# Redesigning a minibinder against an ArsR-type helix-turn-helix protein

The target is an HTH arsR-type domain-containing protein from Planctomycetia.

Target sequence: MTDSKQAKACADLLQAIAEPNRIRIIECLRTGNKNVTELAKMLSVEIVNVSHHLGVLRQAHLVQDEKNGRFVVYSLNPKLFTNDGTKATYVDLGWCRLEIPYA

Starting binder: SSEEELVTSLKTAVKNLKNLVEEDADPRVVLEAIVKAQQAFYKLLRVFGGMDEKQEEEAFKNAKKFAKLLKKAAEEEEEEERRRRREA

Every structure and binding outcome here is a prediction from a modelled interface, not a measurement.

## Helix 1 and the middle of helix 2

Round 1 made the binder changes V14P + A73S. V14, in helix 1, rested against the target's L14 and Q15, while A73, in helix 3, grazed its M1. Predicted affinity fell sharply relative to the starting design, which remained the incumbent. The variant had no reliable docked position. Proline lacks the backbone NH that a helix needs, making it the likelier culprit.

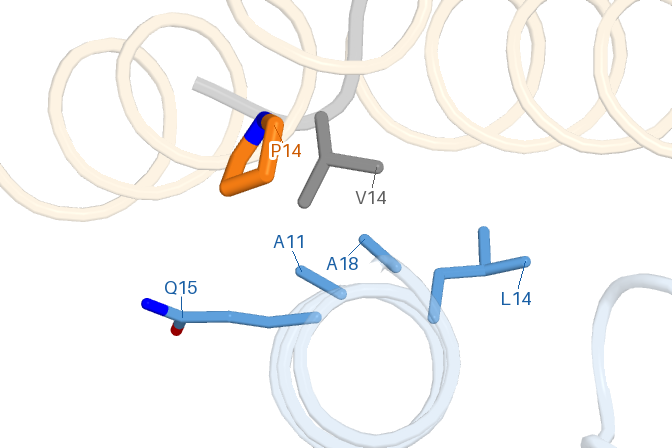
V14P, with the variant laid onto the earlier pose near target A11, L14, Q15 and A18; close-ups show the old side chain in gray, the new one in orange and target residues in blue. Throughout, dashed lines are the polar contacts of just the one model drawn; only those that persist from model to model count as bonds in the text.

Round 2 tried E3Y + Q38M. E3, in helix 1, formed a salt bridge with the target's R24. Q38, in helix 2, hydrogen-bonded to the backbone of target R97 and leaned on L98. The pair probably left the binder holding on far less tightly. The model could not place it with confidence. Tyrosine has no charge and methionine cannot donate a hydrogen bond, so either loss might be responsible.

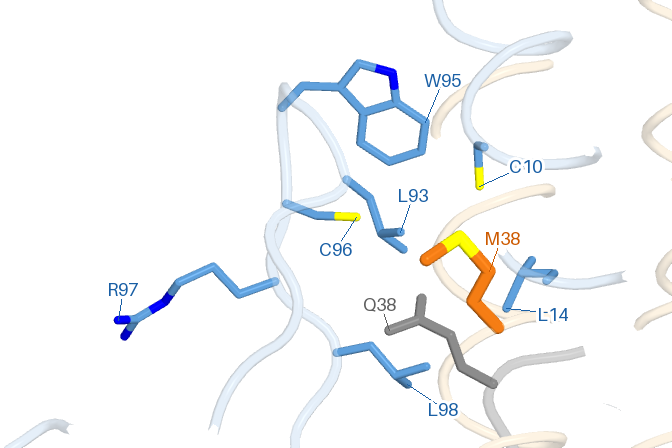
Q38M, with target residues including C96, R97 and L98.

Round 3 combined V14Q + V21A in helix 1. V14 met the target's L14 and Q15, and V21 its A7 and K8. This variant was predicted to bind much less tightly than the incumbent. Again no dependable pose emerged. A polar glutamine and a smaller alanine plausibly eroded the nonpolar stripe facing the target's first helix.

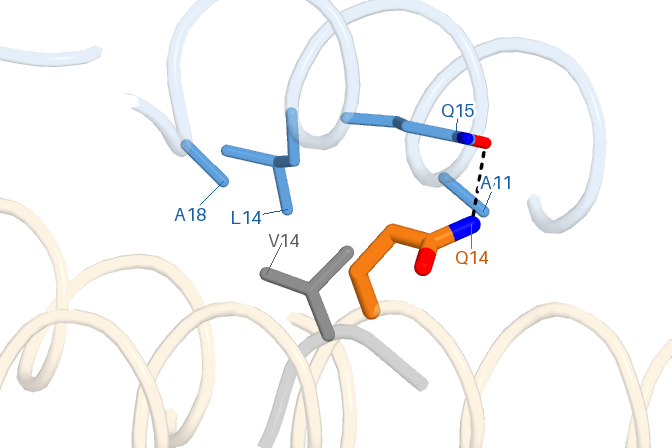
V14Q beside target A11, L14, Q15 and A18.

## Around the target's W95 and the binder's loop

Round 4 introduced L31F + A74E. L31, in helix 2, lay against the target's W95, and A74, in helix 3, had no lasting partner. Computed affinity dropped steeply. F31 still met W95 and E74 reached target T2, but binder F48 lost touch with target I23. The bulkier ring may have shifted the binder, or a charge may have been unwelcome near this greasy patch.

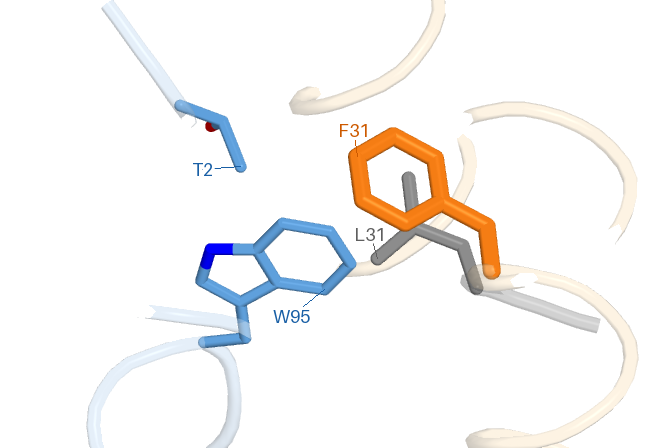
L31F beside target T2 and W95.

Round 5 tested L31M + Q55H, replacing the leucine on target W95 and a helix 3 glutamine that sat against target P101. The likely result was a far weaker grip. M31 kept W95, but H55 only brushed target K87, and binder K18 lost its salt bridge to target D12. Giving up P101 may have mattered, though neither change was tested alone.

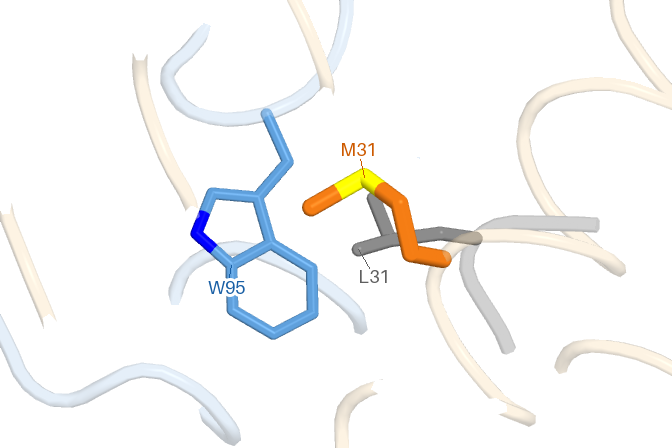
L31M beside target W95.

Round 6 paired G50K + A59S. G50, in the loop after helix 2, skimmed the target's E27 and P101, while A59, in helix 3, touched its E99. The variant was expected to bind about as tightly as the incumbent and was not kept. K50 settled against E27, and S59 hydrogen-bonded to E99. Such polar contacts may gain little because they compete with water.

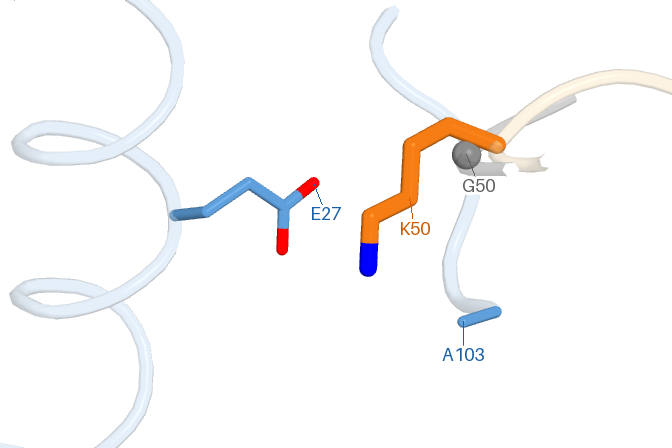
G50K beside target E27 and A103.

Round 7 made I34Q + L70I. I34, in helix 2, touched the target's C10 and W95, and L70, in helix 3, touched its M1 and W95. Modelled affinity fell. Q34 retained only C10, I70 merely grazed target T2, and binder V30 also came away from W95. Binder K18 traded target Q15 for A11, and F41 gained target L14, but these apparently did not make up for uncovering the tryptophan.

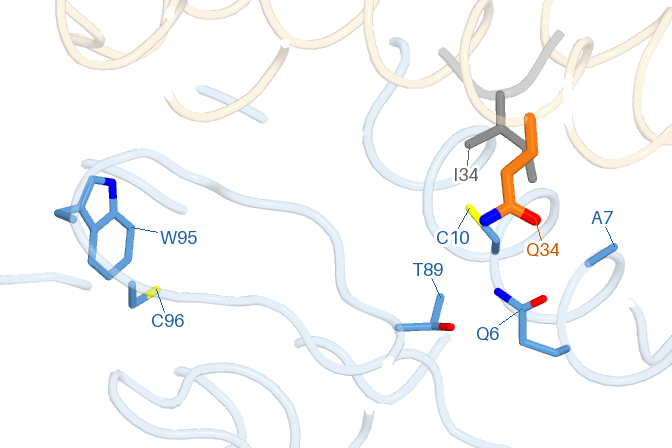
I34Q, with target residues including A7, C10, W95 and C96.

## Facing the target's first helix

Round 8 tried V14K + Q55I, altering the binder's contacts with target L14 and Q15 at one site and P101 at the other. This probably left the binder attached much less tightly. It docked differently, and neither new residue held a consistent contact. Burying lysine's charge against a leucine is costly, which could explain the move, although the change at 55 may have contributed.

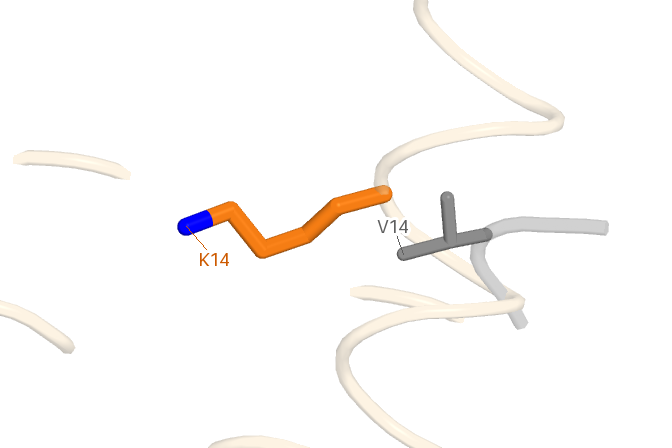
V14K, with the old binder laid onto the new pose and no target residue close enough to draw.

Round 9 brought V7T + L10F to helix 1, where V7 touched the target's P20 and L10 its A18. The variant was predicted to bind more tightly and became the incumbent. T7 kept P20, while F10 reached target I17 as well as A18. Binder K18 lost its hydrogen bond to target Q15. The larger ring plausibly filled more of a hydrophobic surface, though the credit belongs to the pair.

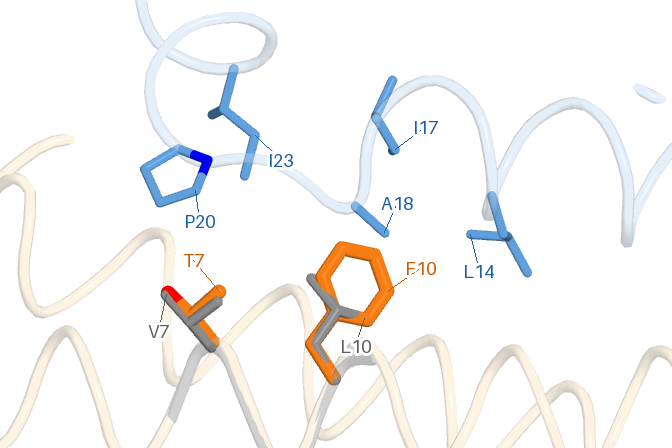
L10F and V7T beside target L14, I17, A18, P20 and I23.

## Along the target's C-terminal strand

Round 10 tested P27S + F66I on that new incumbent. P27, early in helix 2, lightly touched the target's W95, and F66, in helix 3, lay against it. Predicted affinity declined. S27 met W95, and binder Y42 gained a hydrogen bond to the backbone of target R97, but I66 only skimmed W95 and R97. Isoleucine likely could not match the reach of the aromatic ring.

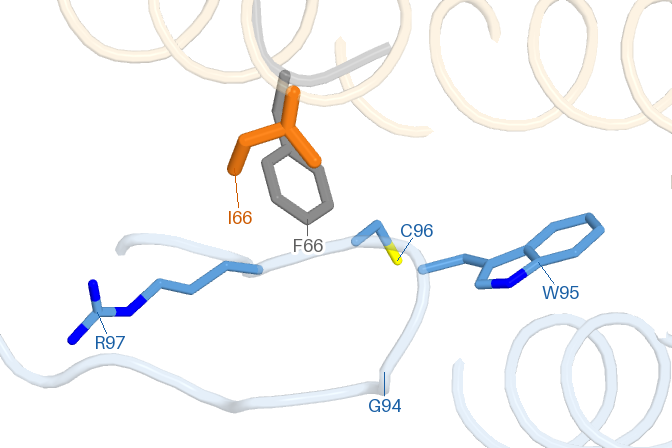
F66I beside target G94, W95, C96 and R97.

Round 11 combined Q38K + A59N. Q38 bonded to the target's R97 backbone and touched L98, and A59 sat against its E99. Binding probably became far weaker. K38 contacted target C96 and L98 without the hydrogen bond, and N59 scarcely reached E99. Binder K18 and Y42 gained hydrogen bonds, but V30, I34 and Q55 lost their contacts with target W95, C96 and P101, respectively. The longer side chains may have disturbed the fit along the strand.

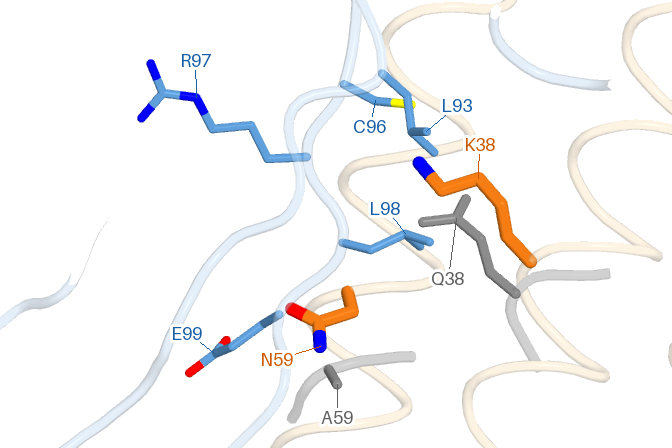
Q38K and A59N beside target L93, C96, R97, L98 and E99.

Round 12 made Y42F + Q55I. Y42, in helix 2, leaned on the target's E99 and hydrogen-bonded to its backbone, while Q55 touched P101. This variant was computed to bind far less tightly than the incumbent. No trustworthy pose was found. Phenylalanine lacks tyrosine's hydrogen-bonding hydroxyl, but Q55I had also appeared in round 8's large drop, so the blame stayed unresolved.

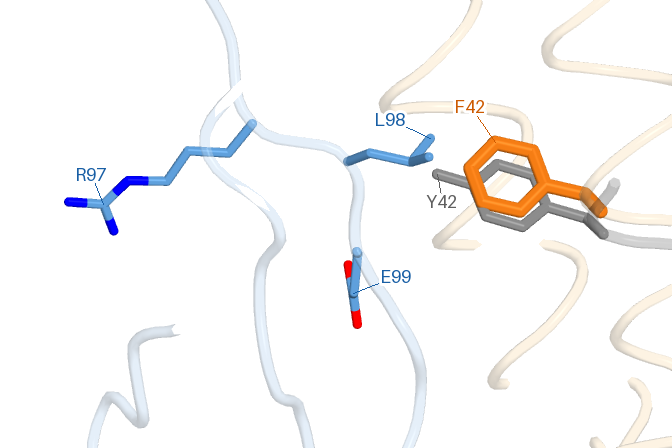
Y42F beside target R97, L98 and E99.

Round 13 tried L45R + A59S. L45, in helix 2, nestled against the target's I100, and A59 against its E99. Expected affinity fell. R45 formed a salt bridge with target E27 but came close to the like-charged R30, and S59 again bonded to E99. Since A59S had been tolerated in round 6, the likelier cost was trading a nonpolar contact for mixed electrostatics.

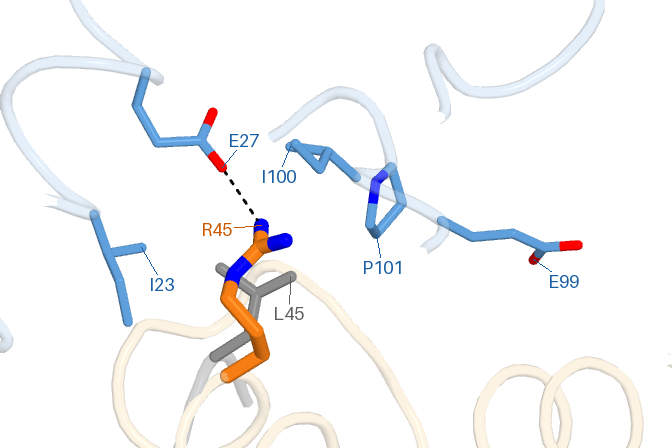
L45R beside target I23, E27, E99, I100 and P101.

## The helix-to-helix face

Round 14 paired K18M + P27S. K18, in helix 1, formed a salt bridge with the target's D12 and touched Q15, while P27 grazed its W95. The binder probably held on just as tightly, and the incumbent stayed. M18 kept Q15 and S27 met W95. Binder F66 gained target R97, while I34 lost C96. The salt bridge therefore seemed dispensable, and tolerance of P27S pointed to F66I as the trouble in round 10.

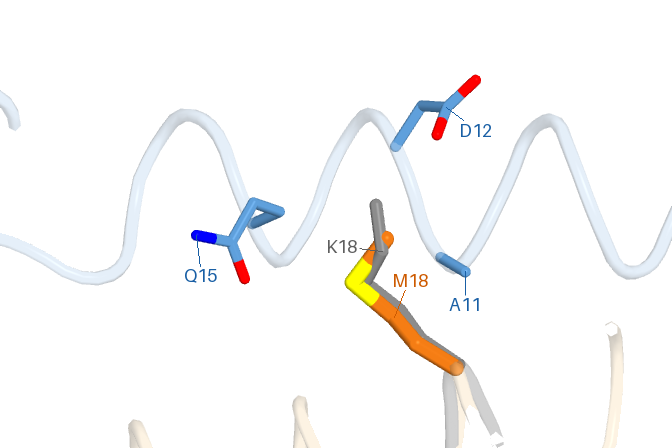
K18M beside target A11, D12 and Q15.

Round 15 introduced V14I + V30L. V14 touched the target's L14 and Q15, and V30, in helix 2, its W95. The variant was predicted to bind more tightly and took over as incumbent. I14 kept both partners, while L30 switched to target A7. Binder E3, K18 and P27 gained target P20, A11 and D3, respectively, while the contacts of T7 with P20, K18 with D12 and I34 with C96 disappeared. Slightly larger nonpolar side chains may have seated the target's first helix more snugly.

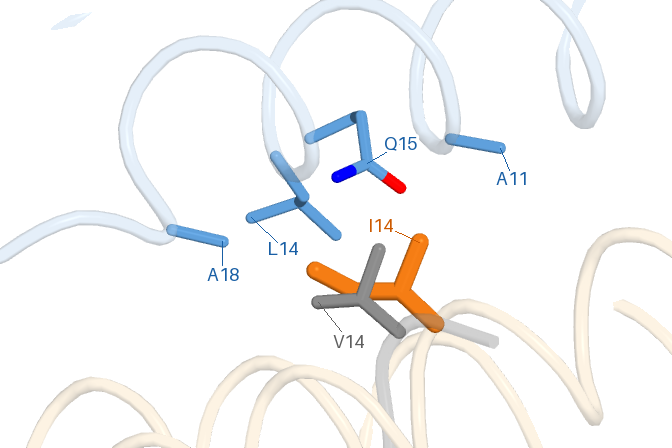
V14I beside target A11, L14, Q15 and A18.

Round 16 tested F48V + A74I. F48, late in helix 2, covered the target's P20, I23 and R24, whereas A74 had no regular contact. Modelled affinity rose, and both changes were carried forward. V48 preserved those contacts despite its smaller size, and I74 reached target W95. Extra nonpolar cover for the tryptophan is a plausible reason, and would fit the poor showing of glutamate here in round 4, but V48 may also have helped.

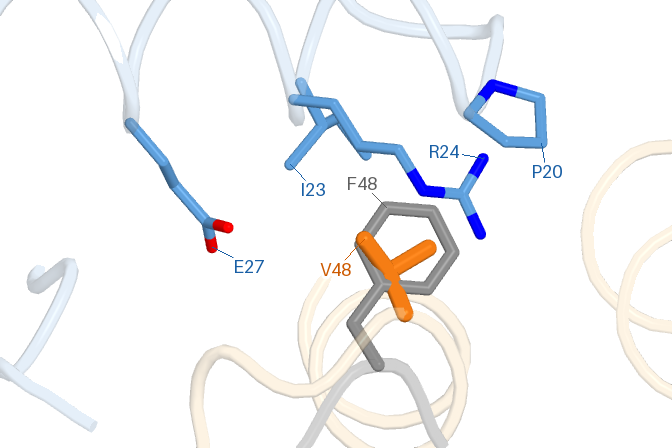
F48V beside target P20, I23, R24 and E27.

Round 17 made F10M + L30K. F10 by then lay across the target's L14, I17 and A18, and L30 touched its A7. Binding was probably about as tight as before, so neither change was adopted. M10 retained all of those partners, suggesting that an aromatic ring was not essential. K30 kept A7, formed a salt bridge with target D3 and hydrogen-bonded to S4. Binder D24 also bonded to S4, but its approach to the like-charged D3, and binder K11's loss of A18, may have offset the gains.

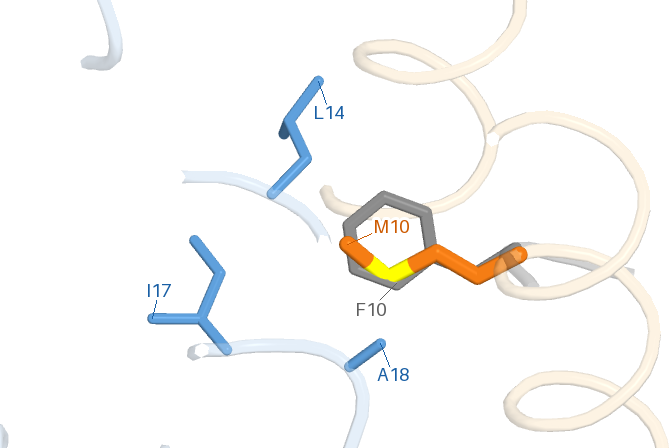
F10M beside target L14, I17 and A18.

Round 18 tried L44R + F66V. L44, in helix 2, rested on the target's I23, and F66 on its W95 and R97. This variant was predicted to bind far less tightly than the incumbent. The model found no convincing placement. A charge facing isoleucine and a much smaller side chain beside the tryptophan could each have done damage.

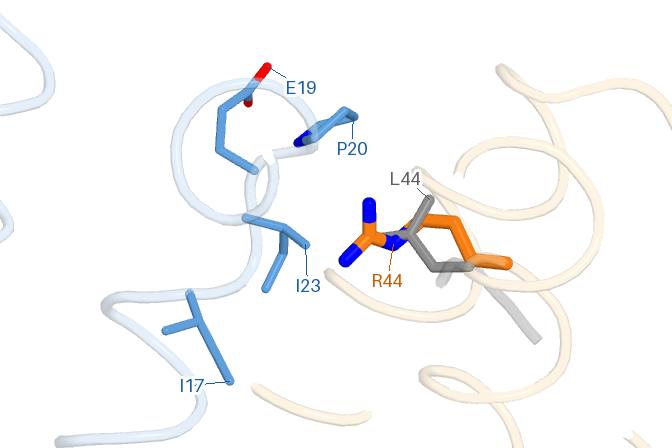
L44R beside target I17, E19, P20 and I23.

## What this target wants

The best design came from round 16 and carried V7T + L10F + V14I + V30L + F48V + A74I. It was predicted to bind far more tightly than the start, with a confidently modelled interface.

Final binder: SSEEELTTSFKTAIKNLKNLVEEDADPRVLLEAIVKAQQAFYKLLRVVGGMDEKQEEEAFKNAKKFAKLLKKAIEEEEEEERRRRREA

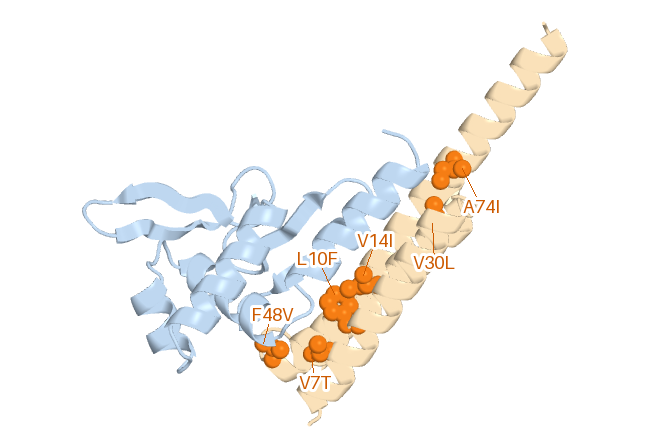
The final complex, with the target in pale blue, the binder in pale orange and side chains that differ from the start as orange spheres.

The predictions favor a broad nonpolar face against the target's helices. Binder position 10 suits a large hydrophobe such as phenylalanine or methionine, and 14 a branched one such as isoleucine, with L17 and V21 continuing the stripe. F41, L44 and V48 cover target I23 and its neighbors.

They also favor surrounding target W95 with hydrophobic side chains, here binder L31, I34, F66, L70 and I74. Along the adjoining strand, the best design kept the backbone hydrogen bonds from binder Q38 and Y42 and the bond from N62 to target E99. Binder L45 covered target I100, a small residue at 59 met E99, and M51 and Q55 lay against P101.

Because changes came in pairs, individual lessons remain inferences. The predictions argue against proline or polar residues at binder position 14, glutamine at 34, arginine at 44 or 45, smaller side chains at 66, and the replacements tried at 31, 38, 42 and 55. Positions 18, 27, 30 and 50 looked more forgiving, but new salt bridges and hydrogen bonds brought no clear predicted gain. Every improvement included a larger nonpolar side chain at the interface.